# Binder edits against the Blastococcus anti-sigma factor antagonist

The target was the anti-sigma factor antagonist from Blastococcus.

Target sequence: MDRTQTRDSGDTSGVRQFVADDLLGVEVAPSNGGAMVTVSPTGEVDFLTAAVLRSALLSCLQPPCTHVIVDLDEVTFLNCAGLTVLAEARHLAEADGIRLTLRGGQLAVRRPLQLTGLWARLTASPG

Starting minibinder sequence: MNDDIFYLLIILSSILAVLVYFKGKGDPSPEEKAALEKFMQQAAEELKKEASKFSKEEKKEIFRSYKSSPKGISDEDKAAALAELESILFN

All structures and effects on binding described here came from computation, with no experimental measurement.

## 1. L9Y

L9Y was predicted to strengthen binding relative to the starting design. Neither leucine nor tyrosine at this position in binder helix 1 made a steady contact with the target. Elsewhere, binder Glu31 gained packing against target Leu107, so the benefit may have been indirect. This variant became the parent, the design on which further edits were made.

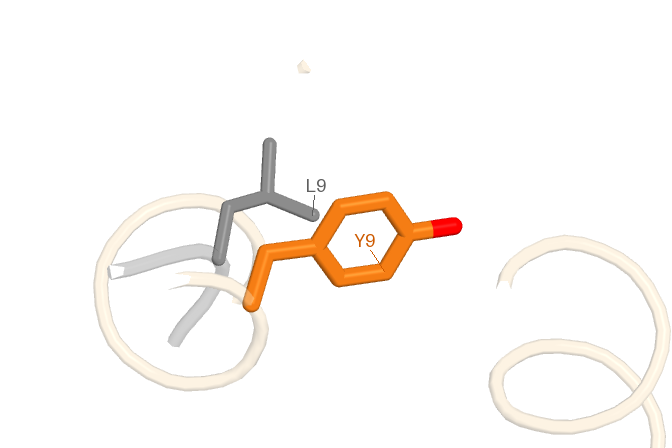
L9Y, with the old side chain gray and the new one orange; target residues, blue in close-ups, were too distant to draw. Here and below, any dashes link polar atoms that lie close in one sampled model; the text follows the consensus of the predictions, so the two can differ.

## 2. Y21Q

Y21Q greatly reduced predicted binding. In the parent, Tyr21 of helix 1 lay against target Leu115, whereas the variant could not be placed on the target with confidence. A flexible, polar glutamine was probably a poor substitute for an aromatic ring covering a hydrophobic side chain. Tyr21 was kept.

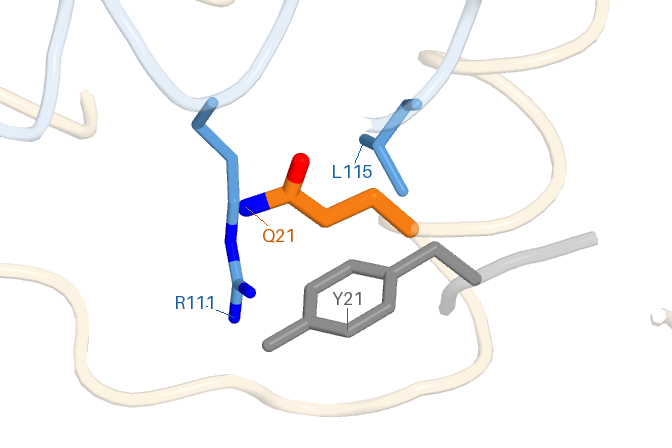
Y21Q, shown with target Arg111 and Leu115.

## 3. K49I

The K49I variant was expected to be a stronger binder. Lys49 in binder helix 2 had only grazed target Phe47, and isoleucine had no stable partner. However, binder Glu46 gained a hydrogen bond and packing with target Asn79, and binder Phe6 reached target Glu88. The edit may have helped position Glu46, about one helical turn away. The new parent carried L9Y and K49I.

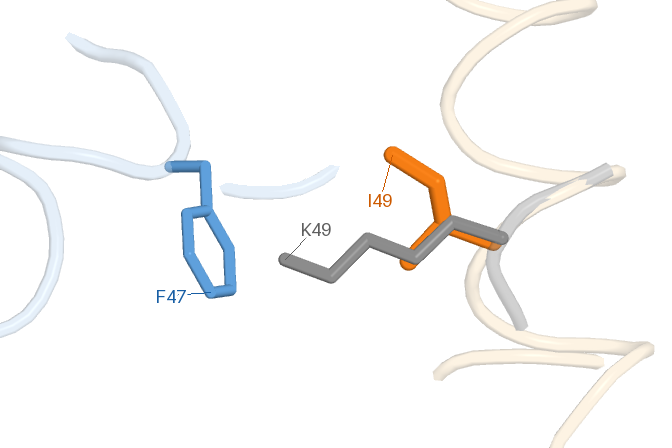
K49I, shown with target Phe47.

## 4. A43S

A43S was predicted to destabilize the complex severely. Ala43 in binder helix 2 had lightly touched target Cys80, and serine packed against it more fully. Although binder Tyr7 gained a hydrogen bond to target Glu88, it lost its packing with target Cys80 and Ala81, and binder Phe6 left target Thr84. The added hydroxyl may have disturbed a close fit. The edit was dropped.

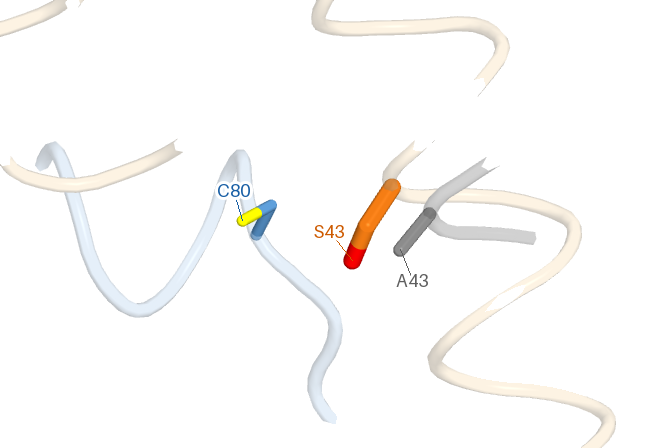
A43S, shown with target Cys80.

## 5. I10V

I10V left predicted binding essentially unchanged. Both isoleucine and valine at this helix 1 position rested against target Leu83 and Thr84, suggesting that the smaller branched hydrophobic side chain was enough to cover the patch. The parent retained Ile10.

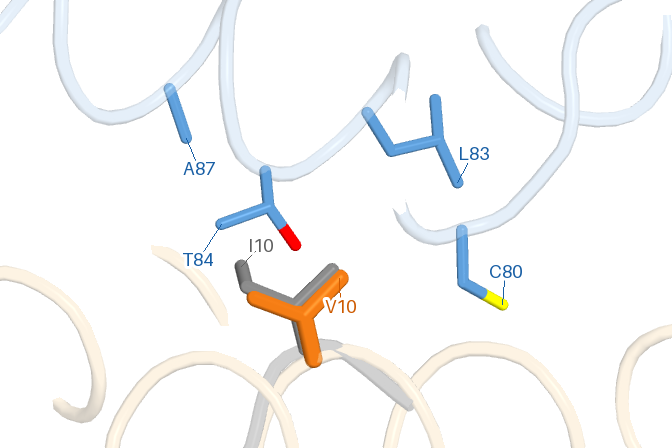
I10V, shown with target Cys80, Leu83, Thr84 and Ala87.

## 6. S13F

S13F was expected to hurt binding substantially. Ser13 in binder helix 1 had no persistent target contact, yet phenylalanine left the binder without a reliable docking arrangement. The contacts did not explain this, although the bulky ring might have disrupted the binder's own packing. Ser13 stayed.

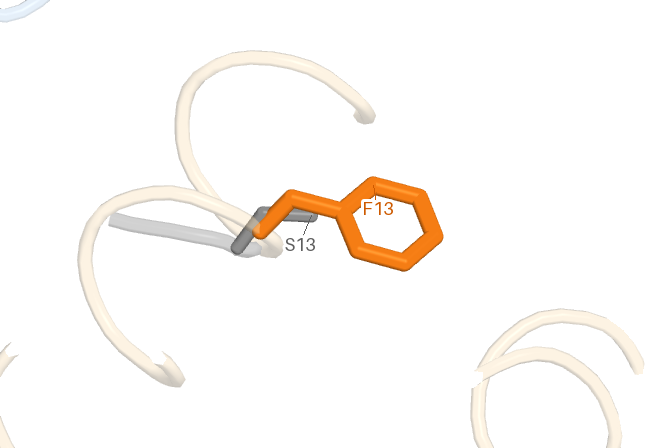
S13F laid onto the parent's pose, with no target residue near enough to draw.

## 7. L36N

With L36N, predicted binding was sharply reduced. Leu36 in binder helix 2 had nestled against target Pro112 and Leu115, and the asparagine variant had no well-defined placement. Those nonpolar side chains offered an amide no hydrogen-bonding partners, which probably made its burial costly. The parent was unchanged.

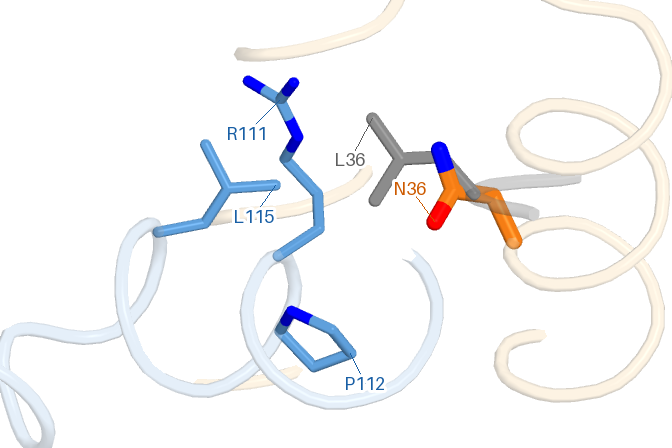
L36N, shown with target Arg111, Pro112 and Leu115.

## 8. A17V

A17V was predicted to weaken binding greatly. Ala17 in binder helix 1 sat against target Leu115 and Thr116, and valine met the same residues, so no lost contact accounted for the result. The space may have accommodated only a methyl group, or valine's lower helix propensity may have mattered. Ala17 was retained.

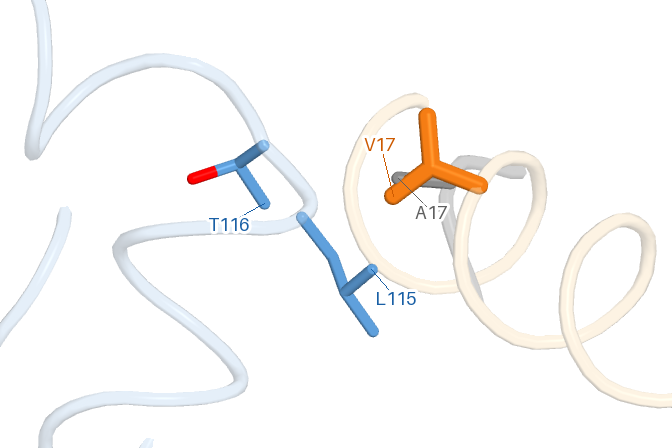
A17V, shown with target Leu115 and Thr116.

## 9. Y7E

The Y7E variant was expected to be a weaker binder. Tyr7 in binder helix 1 had covered target Cys80, Ala81 and Thr84, whereas glutamate only brushed Thr84. The hydrogen bond from binder Gln42 to target Asn79 also disappeared. This patch of small, uncharged residues apparently suited a broad ring better than a carboxylate. The edit was discarded.

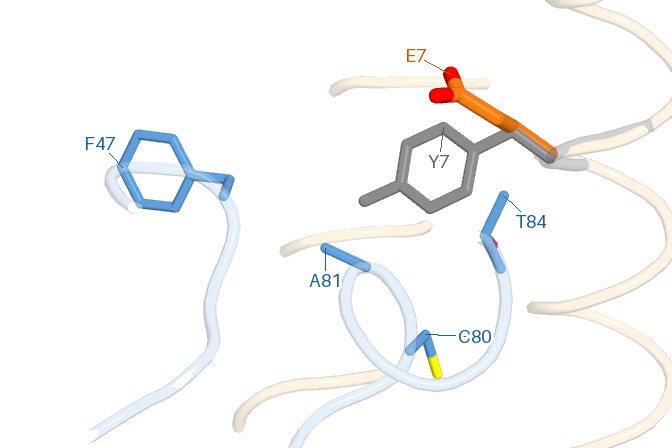
Y7E, shown with target Phe47, Cys80, Ala81 and Thr84.

## 10. S14Y

S14Y was predicted to destabilize the complex markedly. Ser14 in binder helix 1 made glancing contacts with target Cys80, Leu83 and Thr116, and with tyrosine the binding geometry became uncertain. The serine already reached the target surface, so there was probably too little room for a large ring. Ser14 was kept.

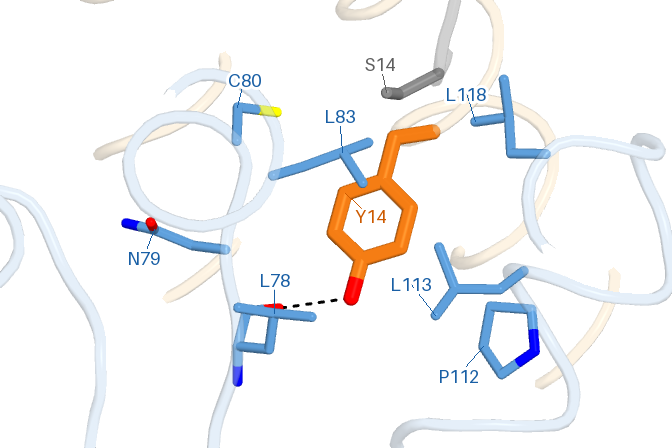
S14Y, shown with nearby target residues including Leu78, Cys80, Leu83 and Pro112.

## 11. E46D

E46D reduced predicted binding. Glu46 in binder helix 2 had packed against target Asn79 and Cys80, and formed hydrogen bonds with Asn79 and the backbone of Cys80 and Ala81. Aspartate kept only the bond to Asn79. Exposed backbone NH groups at the start of a helix, as here in the target, tend to favor a carboxylate, but aspartate was probably too short to reach them. Glu46 remained.

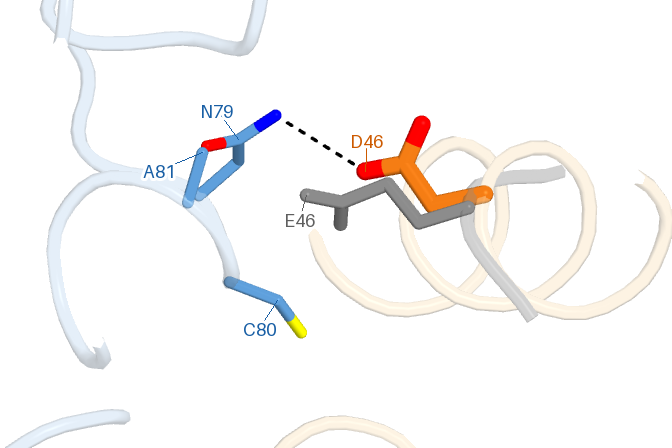
E46D, shown with target Asn79, Cys80 and Ala81.

## 12. A35Y

A35Y was expected to have little effect on binding. Ala35 in binder helix 2 had contacted only target Ala108. Tyrosine added target Phe77, Val109 and Pro112, along with a hydrogen bond to the Leu78 backbone. Binder Leu36 and Phe39 also gained packing with target Arg111 and Phe77, respectively.

Losses elsewhere may have offset these gains: binder Tyr21 lost its hydrogen bond to target Arg111, and binder Leu36 and Glu46 lost packing with target Leu115 and Asn79, respectively. The edit was not carried forward.

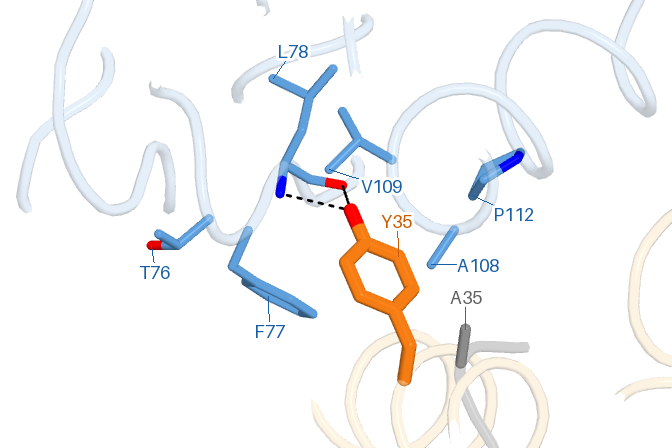
A35Y, shown with target Thr76, Phe77, Leu78, Ala108, Val109 and Pro112.

## 13. V18W and A35L

Together, V18W and A35L were predicted to weaken binding severely. In the parent, Val18 of helix 1 skimmed target Leu115, and Ala35 of helix 2 met target Ala108. No dependable bound arrangement emerged for the variant. The tolerance of tyrosine at position 35 made crowding by tryptophan a plausible cause, but neither edit was tested alone. Both were dropped.

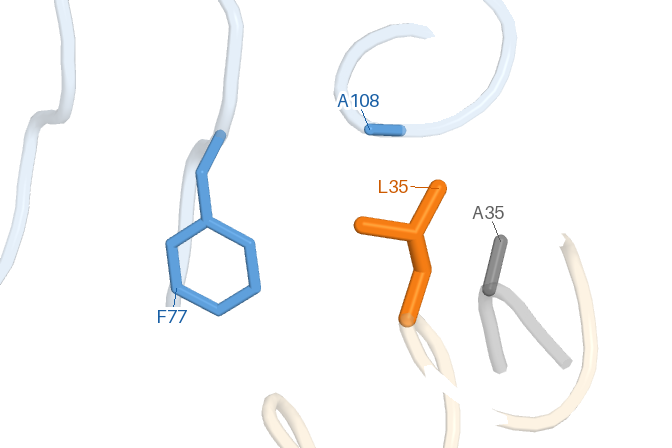
A35L, shown with target Phe77 and Ala108.

## 14. E46Q

E46Q was expected to hurt binding. Glutamine lost the contacts of binder Glu46 with target Asn79, Cys80 and Ala81, and made only a marginal one with target Phe47. This edit preserved length and removed charge, while E46D had preserved charge and reduced length, so the site appeared to need both. The parent kept glutamate.

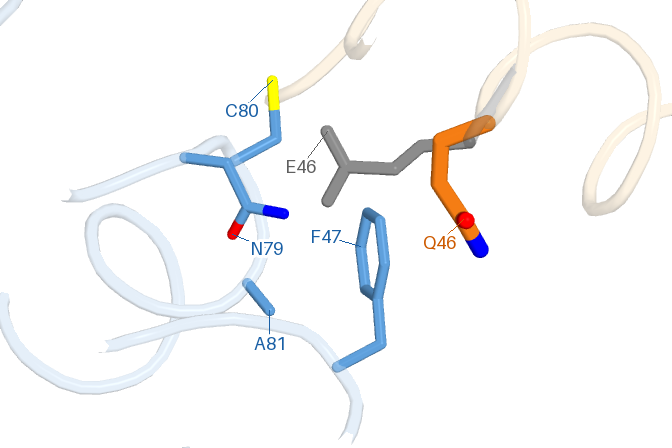
E46Q, shown with target Phe47, Asn79, Cys80 and Ala81.

## 15. I11V

The I11V variant was expected to be a much weaker binder. Valine in helix 1 still met target Cys80, as isoleucine had. However, binder Glu46 lost its packing with target Asn79 and Cys80 and its hydrogen bond to the Cys80 backbone. The extra carbon of isoleucine may have maintained the spacing those interactions required. Ile11 was retained.

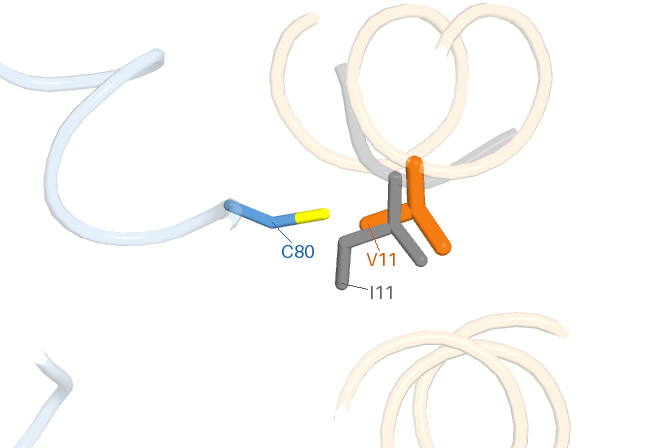
I11V, shown with target Cys80.

## 16. I10V and L16T

Combining I10V and L16T, both in helix 1, improved predicted binding. Binder Val10 kept the contact with target Thr84 but lost that with Leu83, and position 16 had no steady target contact before or after. Because I10V alone had been neutral, the gain presumably came from L16T or from the pairing, although the contacts did not reveal how. Both edits were kept.

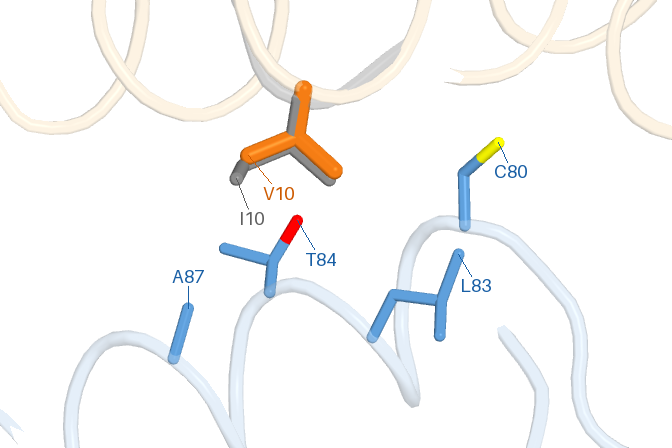
I10V in the double variant, shown with target Cys80, Leu83, Thr84 and Ala87.

## Final design and target preferences

The best design carried L9Y, I10V, L16T and K49I. It was predicted to bind far more strongly than the starting design, with a confidently modelled interface.

Final sequence: MNDDIFYLYVILSSITAVLVYFKGKGDPSPEEKAALEKFMQQAAEELKIEASKFSKEEKKEIFRSYKSSPKGISDEDKAAALAELESILFN

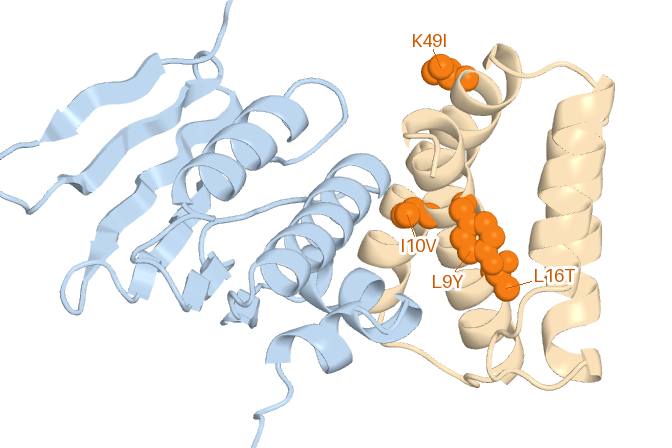
The whole final complex, with the target pale blue, the binder pale orange and side chains differing from the start as orange spheres.

The predictions favored close, largely hydrophobic packing on two target patches. Around target Cys80 and Thr84, the binder fared best with an aromatic Tyr7 and a full-length Ile11, while position 10 accepted isoleucine or valine. Around target Pro112 and Leu115, the preferred binder residues were an aromatic Tyr21, an aliphatic Leu36 and a small Ala17. Among polar contacts, binder Glu46 appeared to supply both the charge and the reach to engage target Asn79 and the adjoining backbone.

Binder Phe39 spanned both patches, Gln42 formed a hydrogen bond with target Asn79, and Glu32 formed a salt bridge with target Arg111, but none of these positions was varied.

The predictions disfavored the larger side chains tried at binder positions 13, 14, 17 and 43, polar non-aromatic replacements at 7, 21 and 36, shortening Ile11, and shortening or neutralizing Glu46. Extra contacts at position 35 brought no net benefit. Overall, they favored preserving the central fit while editing positions with little direct target contact, such as 9, 49 and possibly 16.